A minibinder for a ribonuclease P protein

The target was the protein component of ribonuclease P from Chloroflexota: MYSKEGNNNFISLRSKSDFTRVFEQGRTFSNGMIVLKMAPNELSSNRFGIAVSKRIGNAVIRNKTKRRLKEIVRTLQIKQGWDVVLIARPQIKLAEFTQMQTSAKDIFSKAALLVPNTDN

The starting binder had 86 residues: MSKKEKEIKKLYKKLVKKLNKMVKKGASAEEIYKSMKKFKKKHKSKFKFRIEIHEDLILFYSLKFPNYVVIYDEEENTAYLAEFDQ

Structure prediction before any mutation:
């Protein structure tokens, strides 16, 4: 059993205006599986939105993809105070869970949102 | 879902279908972008669309309905609609 605690409760972006602010003012990063948009918020915590396309699969597959991304985000050490949207690109359908973990860590690193683990 | 939200979702599905037909005929990313610009202009009286270019991606969306985004992915050579849950 190999698990590393992150510093995030997964709090969802809920309001249209919060999504609008991220799209209007936010910065964008991408890799082979994920598009990330981010904007600072006025909170002490992070909020997340996840989108998947119909090209990934049916509702079962799309919900599984969302659940896996949500679990991965909970394991990451992420700087606080950000609203983040993640868009799963179609090729994520073919990924094993560990491949998704690597890709998610990569995109948060590209966005300069990872906090180094000082215990190591 | 509001009447306007249903209308914009139908427009996005129409755009995605058009873009994928262009892709099948060998359209370049530049031709895809120009088609998005024409689509934006055609519908400007009802919706204010934004086109965002990022590396191998072109995003098409409305700030008034930010839970939908049309994406052209040049690396995958495909267009699709992404939708956020609320």
């Amino acid at each position: 059993m190999y698990s590393k605690e992150g510093n995030n409760n997964f709090i969802s972006l809920r309001s249209k205006s919060d999504f609008t602010r991220v799209f209007e003012q936010g910065r964008t990063f991408s890799n082979g599986m994920i598009v990330l948009k981010m904007a600072p918020n006025e909170l002490s915590s992070n909020r997340f939105g996840i989108a998947v396309s119909k090209r990934i699969g049916n509702a079962v597959i799309r919900n599984k993809t969302k659940r896996r991304l949500k679990e991965i985000v909970r394991t990451l050490q992420i700087k606080q105070g950000w609203d983040v949207v993640l868009i799963a690109r179609p090729q994520i359908k073919l990924a094993e869970f560990t491949q998704m973990q690597t890709s998610a860590k990569d995109i948060f690193s590209k966005a300069a949102l990872l906090v180094p683990n000082t215990d190591n | 879902m509001s009447k306007k939200e249903k209308e914009i979702k139908k427009l996005y599905k129409k755009l995605v279908k058009k873009l994928n037909k262009m892709v099948k005929k060998g359209a370049s990313a530049e031709e895809i972008y120009k088609s998005m610009k024409k689509f934006k202009k055609k519908h400007k009286s009802k919706f204010k669309f934004r086109i965002e270019i990022h590396e191998d991606l072109i995003l098409f969306y409305s700030l008034k309905f930010p839970n939908y985004v049309v994406i052209y992915d040049e690396e995958e050579n495909t267009a699709y609609l992404a939708e956020f849950d609320q």

The site centred on the target's hydrophobic F19, F23, V35 and I87, bordered by its basic K16, K37, R55 and R89. The binder covered it with four strands and their loops. All structures and binding changes were computed, and none was measured in the laboratory. Each design mutated the best binder so far, called the parent sequence.

Binder Y80, which lay against target S53, R55 and P90, was mutated first. The binding prediction for Y80F was no change. Phenylalanine kept the same neighbours, suggesting that the hydroxyl added little, and the parent sequence stood.

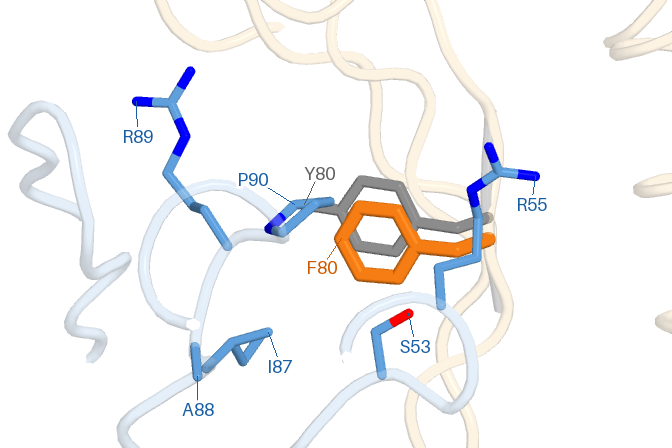
Y80F beside target S53, R55, I87 and P90, with the old side chain gray, the new one orange and target residues blue. These views use one predicted model apiece and draw its polar contacts as dashes; the description keeps to bonds found in a majority of the models.

T78V removed a hydroxyl that hydrogen-bonded to target R55. Against the parent sequence, it tied on predicted affinity and was not kept. Valine rested against R55, perhaps offsetting the lost bond.

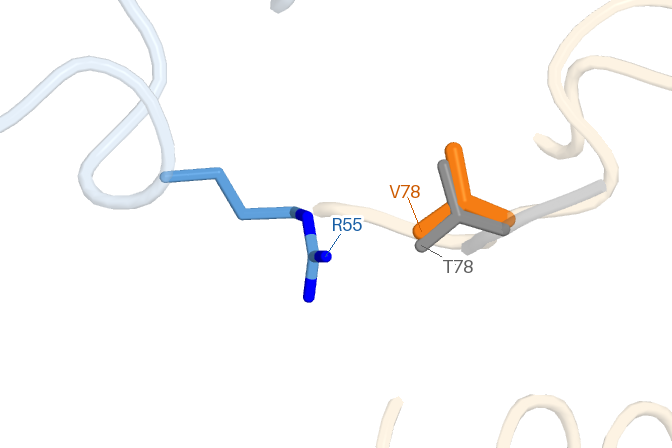
T78V beside target R55.

E83I replaced a glutamate that grazed target I50, A51 and V52. The computed consequence was preserved binding. Isoleucine made equally little contact, and the mutation was set aside.

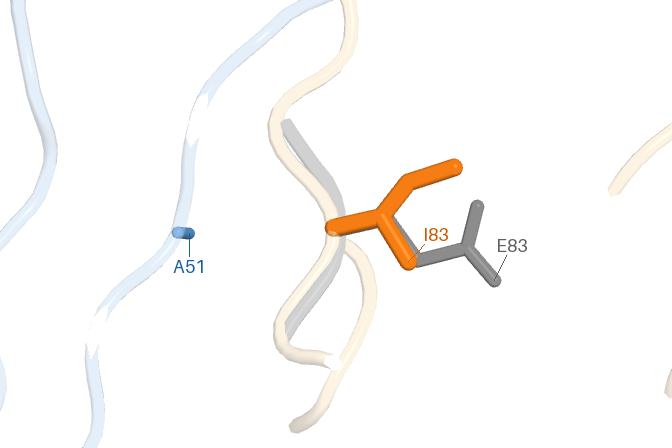
E83I beside target A51.

N67Y, I71V and E75D came together. Binder N67 had no stable contact, I71 touched target I87, and E75 formed a salt bridge with target R89. In the model, the combination seemed to enhance affinity greatly, and it became the parent sequence. The tyrosine hydrogen-bonded to the backbone of target R14 and K16 and lay against K16 and F19, while the other two positions gave up their interactions. Binder L57 also reached target R89. The tyrosine was a plausible source of the gain, but was never tested alone.

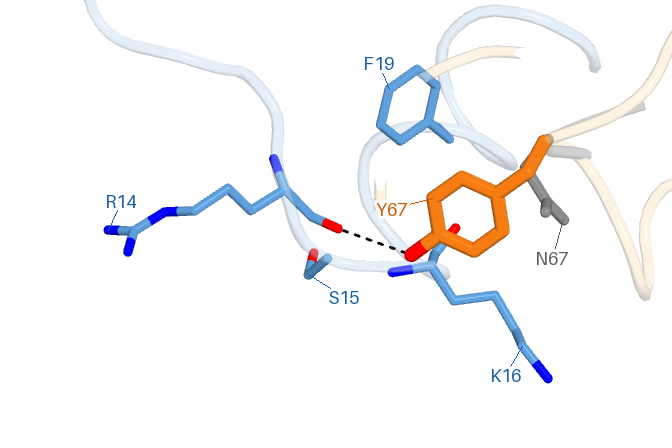
N67Y beside target R14, S15, K16 and F19.

L63G removed a side chain that covered target T20, F23 and E24. The variant was predicted to lose affinity and was dropped. Glycine kept the backbone hydrogen bond to T20, so lost packing and a looser loop were the likely causes.

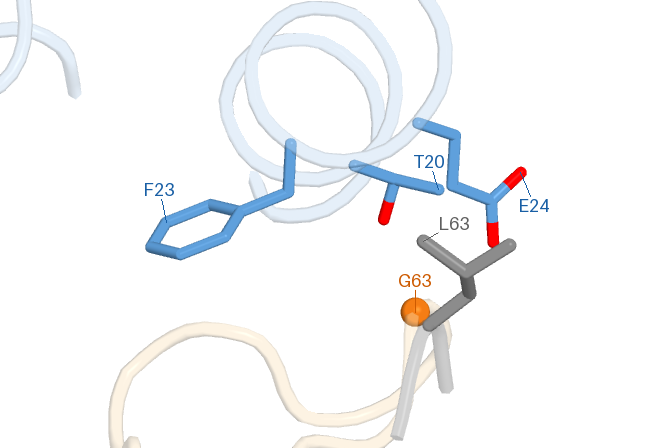
L63G beside target T20, F23 and E24.

The next design combined R50W, L57E and L63H. The arginine had bonded to the backbone of target E24, the first leucine had touched target V35 and R89, and the second had covered T20, F23 and E24. Relative to the parent sequence, which was retained, the mutations sharply lowered predicted affinity. Tryptophan found no lasting partner, glutamate left target R89 and bonded to S30, and histidine lost target F23 and the bond to T20. Making two hydrophobic contacts polar probably hurt, though the effects could not be separated.

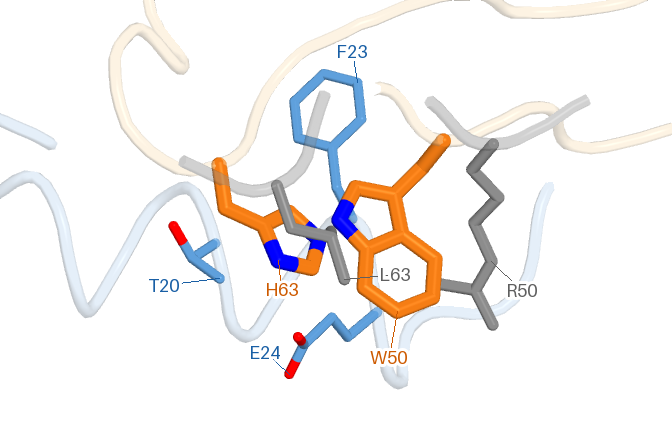
L63H and R50W with target T20, F23 and E24.

E52L, E83L and F84Y followed. Binder E52 had bonded to target T28 and K37, E83 was peripheral, and F84 sat among target F19, F23, G49, I50, A51, V85 and I87. The binding prediction was a large loss, and the design was discarded. No reliable pose emerged from which to read contacts. A hydroxyl in the hydrophobic pocket and a missing salt bridge were both possible causes.

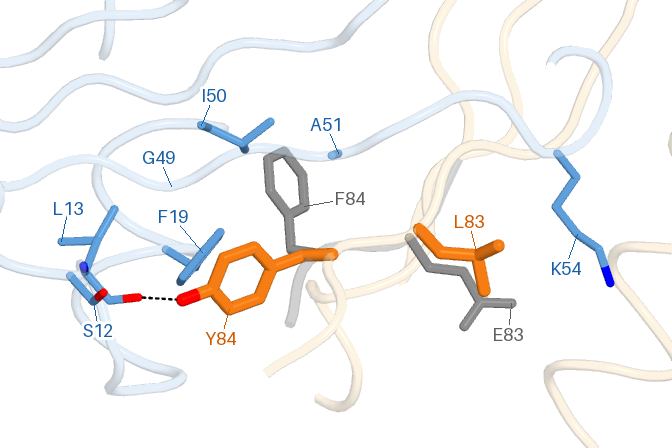
F84Y and E83L with target L13, F19, G49, I50 and A51.

P66N replaced a loop proline lying against target K16, F19 and T20. The variant lost to the parent sequence on modelled affinity. Asparagine held no stable contact, and binder L63 slipped off target F23, suggesting that proline supplied both packing and loop shape.

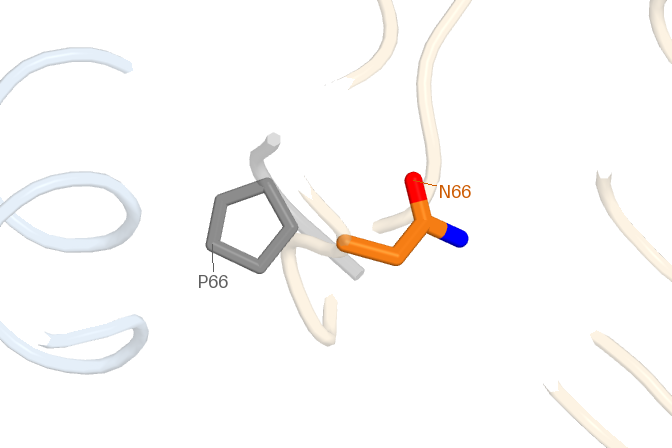
P66N, with the old binder laid onto the new pose and no target residue near enough to draw.

R50D reversed the charge of the residue bonded to the backbone of target E24. The expected consequence was preserved binding, and the parent sequence stayed. Aspartate made no lasting contact, so that bond appeared dispensable.

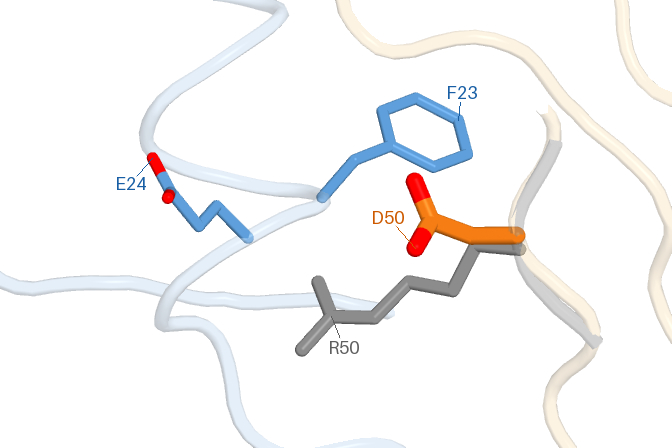
R50D with target F23 and E24.

E52D, Y67L and Y80A shortened residues that respectively met target T28 and K37; R14, K16 and F19; and S53, R55 and P90. Together they seemed to diminish computed affinity and were not kept. Aspartate retained only the salt bridge to target K37, leucine only F19, and alanine only R55. Any of these reduced contacts could have contributed.

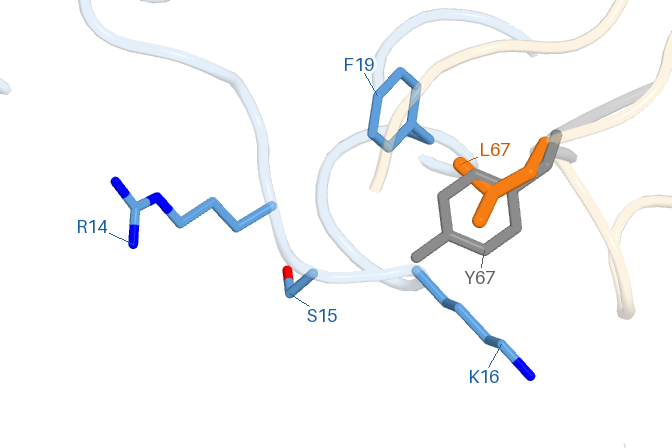
Y67L beside target R14, S15, K16 and F19.

N20Q lengthened a helix residue that had no regular contact with the target. The variant was predicted to lose affinity and was dropped. Glutamine only brushed target R55, and a backbone bond from binder K64 to target K16 disappeared, but the contacts offered no clear explanation.

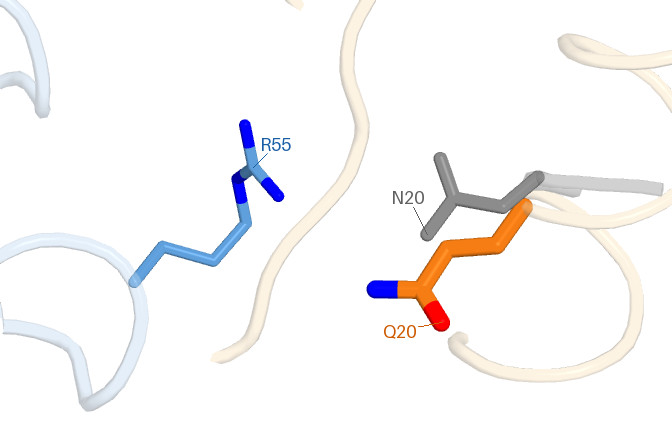
N20Q near target R55.

E76L replaced a loop glutamate that skimmed target Q91. It kept predicted affinity at the level of the parent sequence and was not adopted. Leucine settled against target P90 and Q91 without evident benefit. Binder K64 again lost its bond, making that a doubtful explanation for earlier losses.

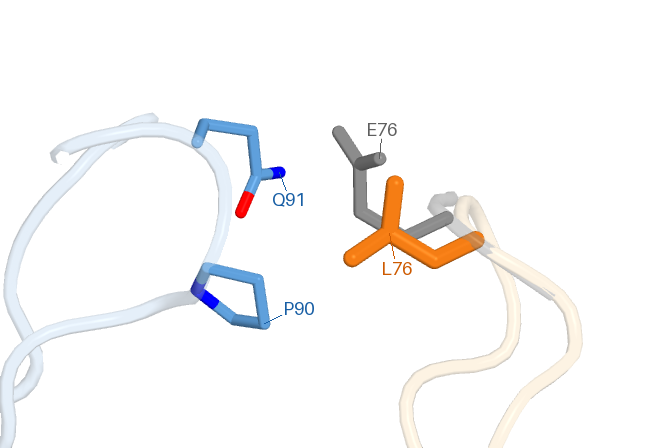
E76L beside target P90 and Q91.

D56T, D73E and Y80S altered both aspartates paired with target R89, along with the ring over target S53, R55 and P90. The binding prediction was a loss, leaving the parent sequence in place. Threonine gave up its salt bridge, while glutamate kept one and reached P90. Serine bonded to S53 but left P90, and bonds to target T28 and S30 vanished elsewhere. Losing the ring and a charge pair may both have mattered.

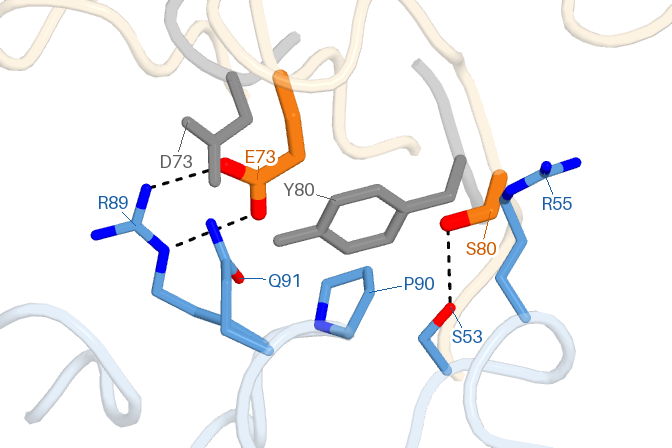
Y80S and D73E with target S53, R55, R89, P90 and Q91.

E55P replaced a loop residue hydrogen-bonded to target S30. It tied with the parent sequence on modelled affinity and was set aside. Proline made no stable contact, but binder D56 picked up a bond to S30, possibly compensating.

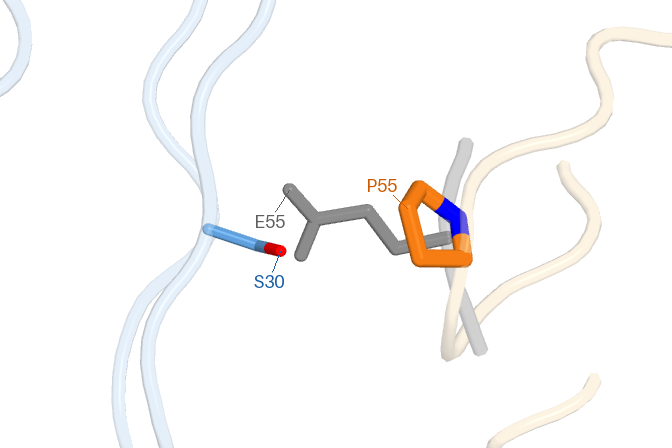
E55P near target S30.

Y80F was then tried in the parent sequence carrying N67Y, I71V and E75D, where Y80 still touched target S53, R55 and P90. The computed consequence was strengthened binding, and the mutation was carried forward. Phenylalanine kept those contacts and, unlike before, also packed against target I87. It may have filled room left when I71V withdrew from I87, which would explain why the same mutation had been neutral earlier.

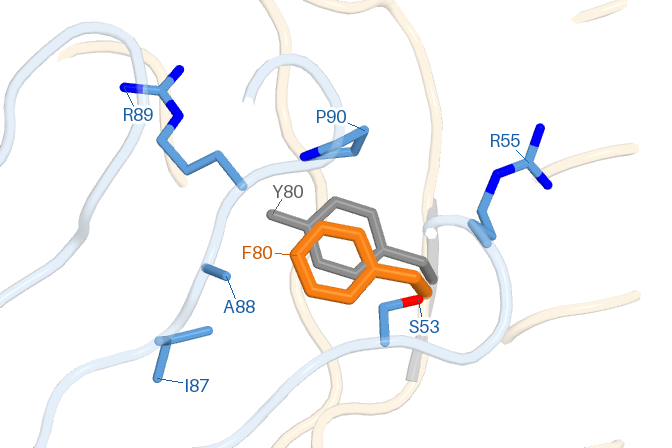
Y80F beside target S53, R55, I87 and P90.

E76A trimmed a glutamate that now rested on target P90 and Q91. It seemed to enhance modelled affinity and joined the parent sequence. Alanine kept P90, and binder D75 gained a hydrogen bond to target Q91. Since leucine had removed the same charge without benefit, albeit in an earlier background, small size may have helped by making room for D75.

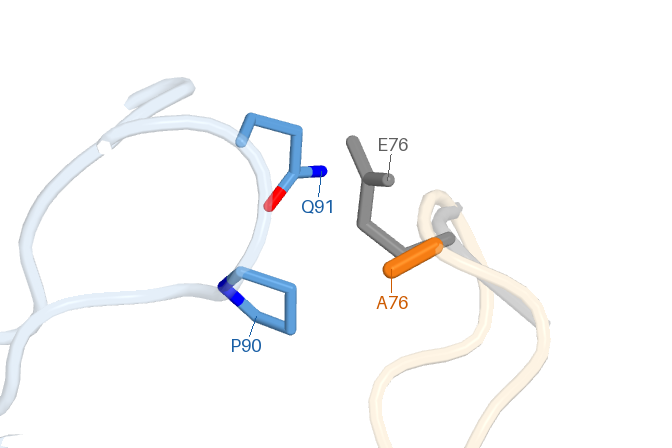
E76A beside target P90 and Q91.

L57K replaced the leucine touching target V35 and R89. The variant was predicted to lose much affinity and was discarded. Lysine kept V35 and bonded to target S30, but brought a positive charge near R89, while the neighbouring binder strand lost contacts with target T28, F29 and S30. Repulsion probably contributed, although the earlier design containing L57E hinted that either charge might suit this spot poorly.

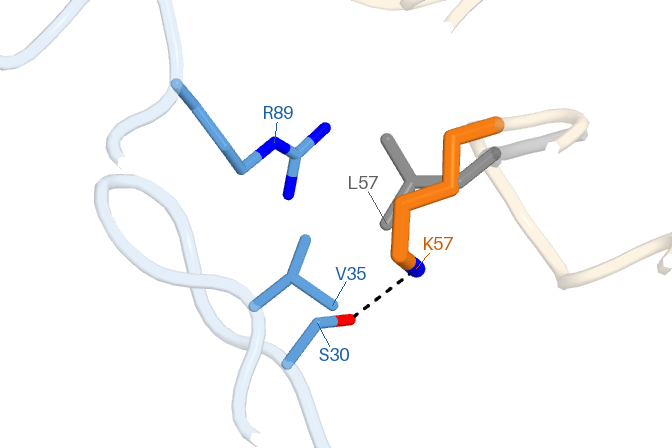
L57K beside target S30, V35 and R89.

The best design carried N67Y, I71V, E75D, E76A and Y80F, had a confidently modelled interface, and was predicted to bind far better than the start: MSKKEKEIKKLYKKLVKKLNKMVKKGASAEEIYKSMKKFKKKHKSKFKFRIEIHEDLILFYSLKFPYYVVVYDEDANTAFLAEFDQ

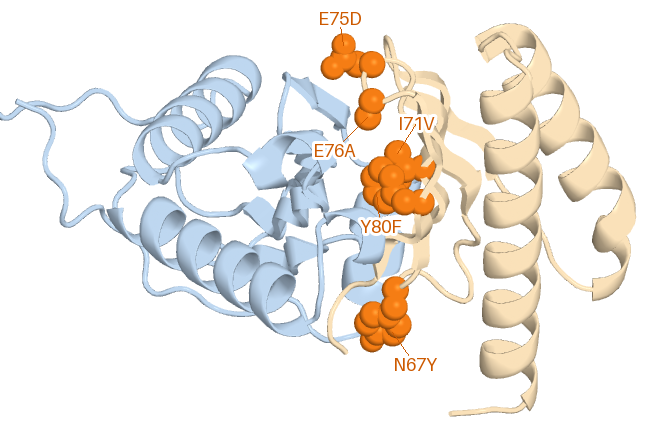
The final complex, with the target pale blue, the binder pale orange and mutated side chains as orange spheres.

The predictions favored a binder with a broad hydrophobic face: F84 in the pocket lined by target F19, F23 and I87; L63, P66 and Y67 along the target's R14 to E24 stretch; uncharged L57 on target V35; and F80 reaching target I87 when position 71 was valine. At the rim, the favored design kept E52 paired with target K37, D56 and D73 paired with target R89, and a small residue at 76. Binder positions 50, 55, 78 and 83 tolerated the single mutations tried. The predictions disfavored lysine at 57, glutamine at 20 and removal of loop packing at 63 or 66. Less certainly, because they appeared only in combinations, they also argued against glutamate at 57, tyrosine at 84 and loss of the aromatic rings at 67 and 80.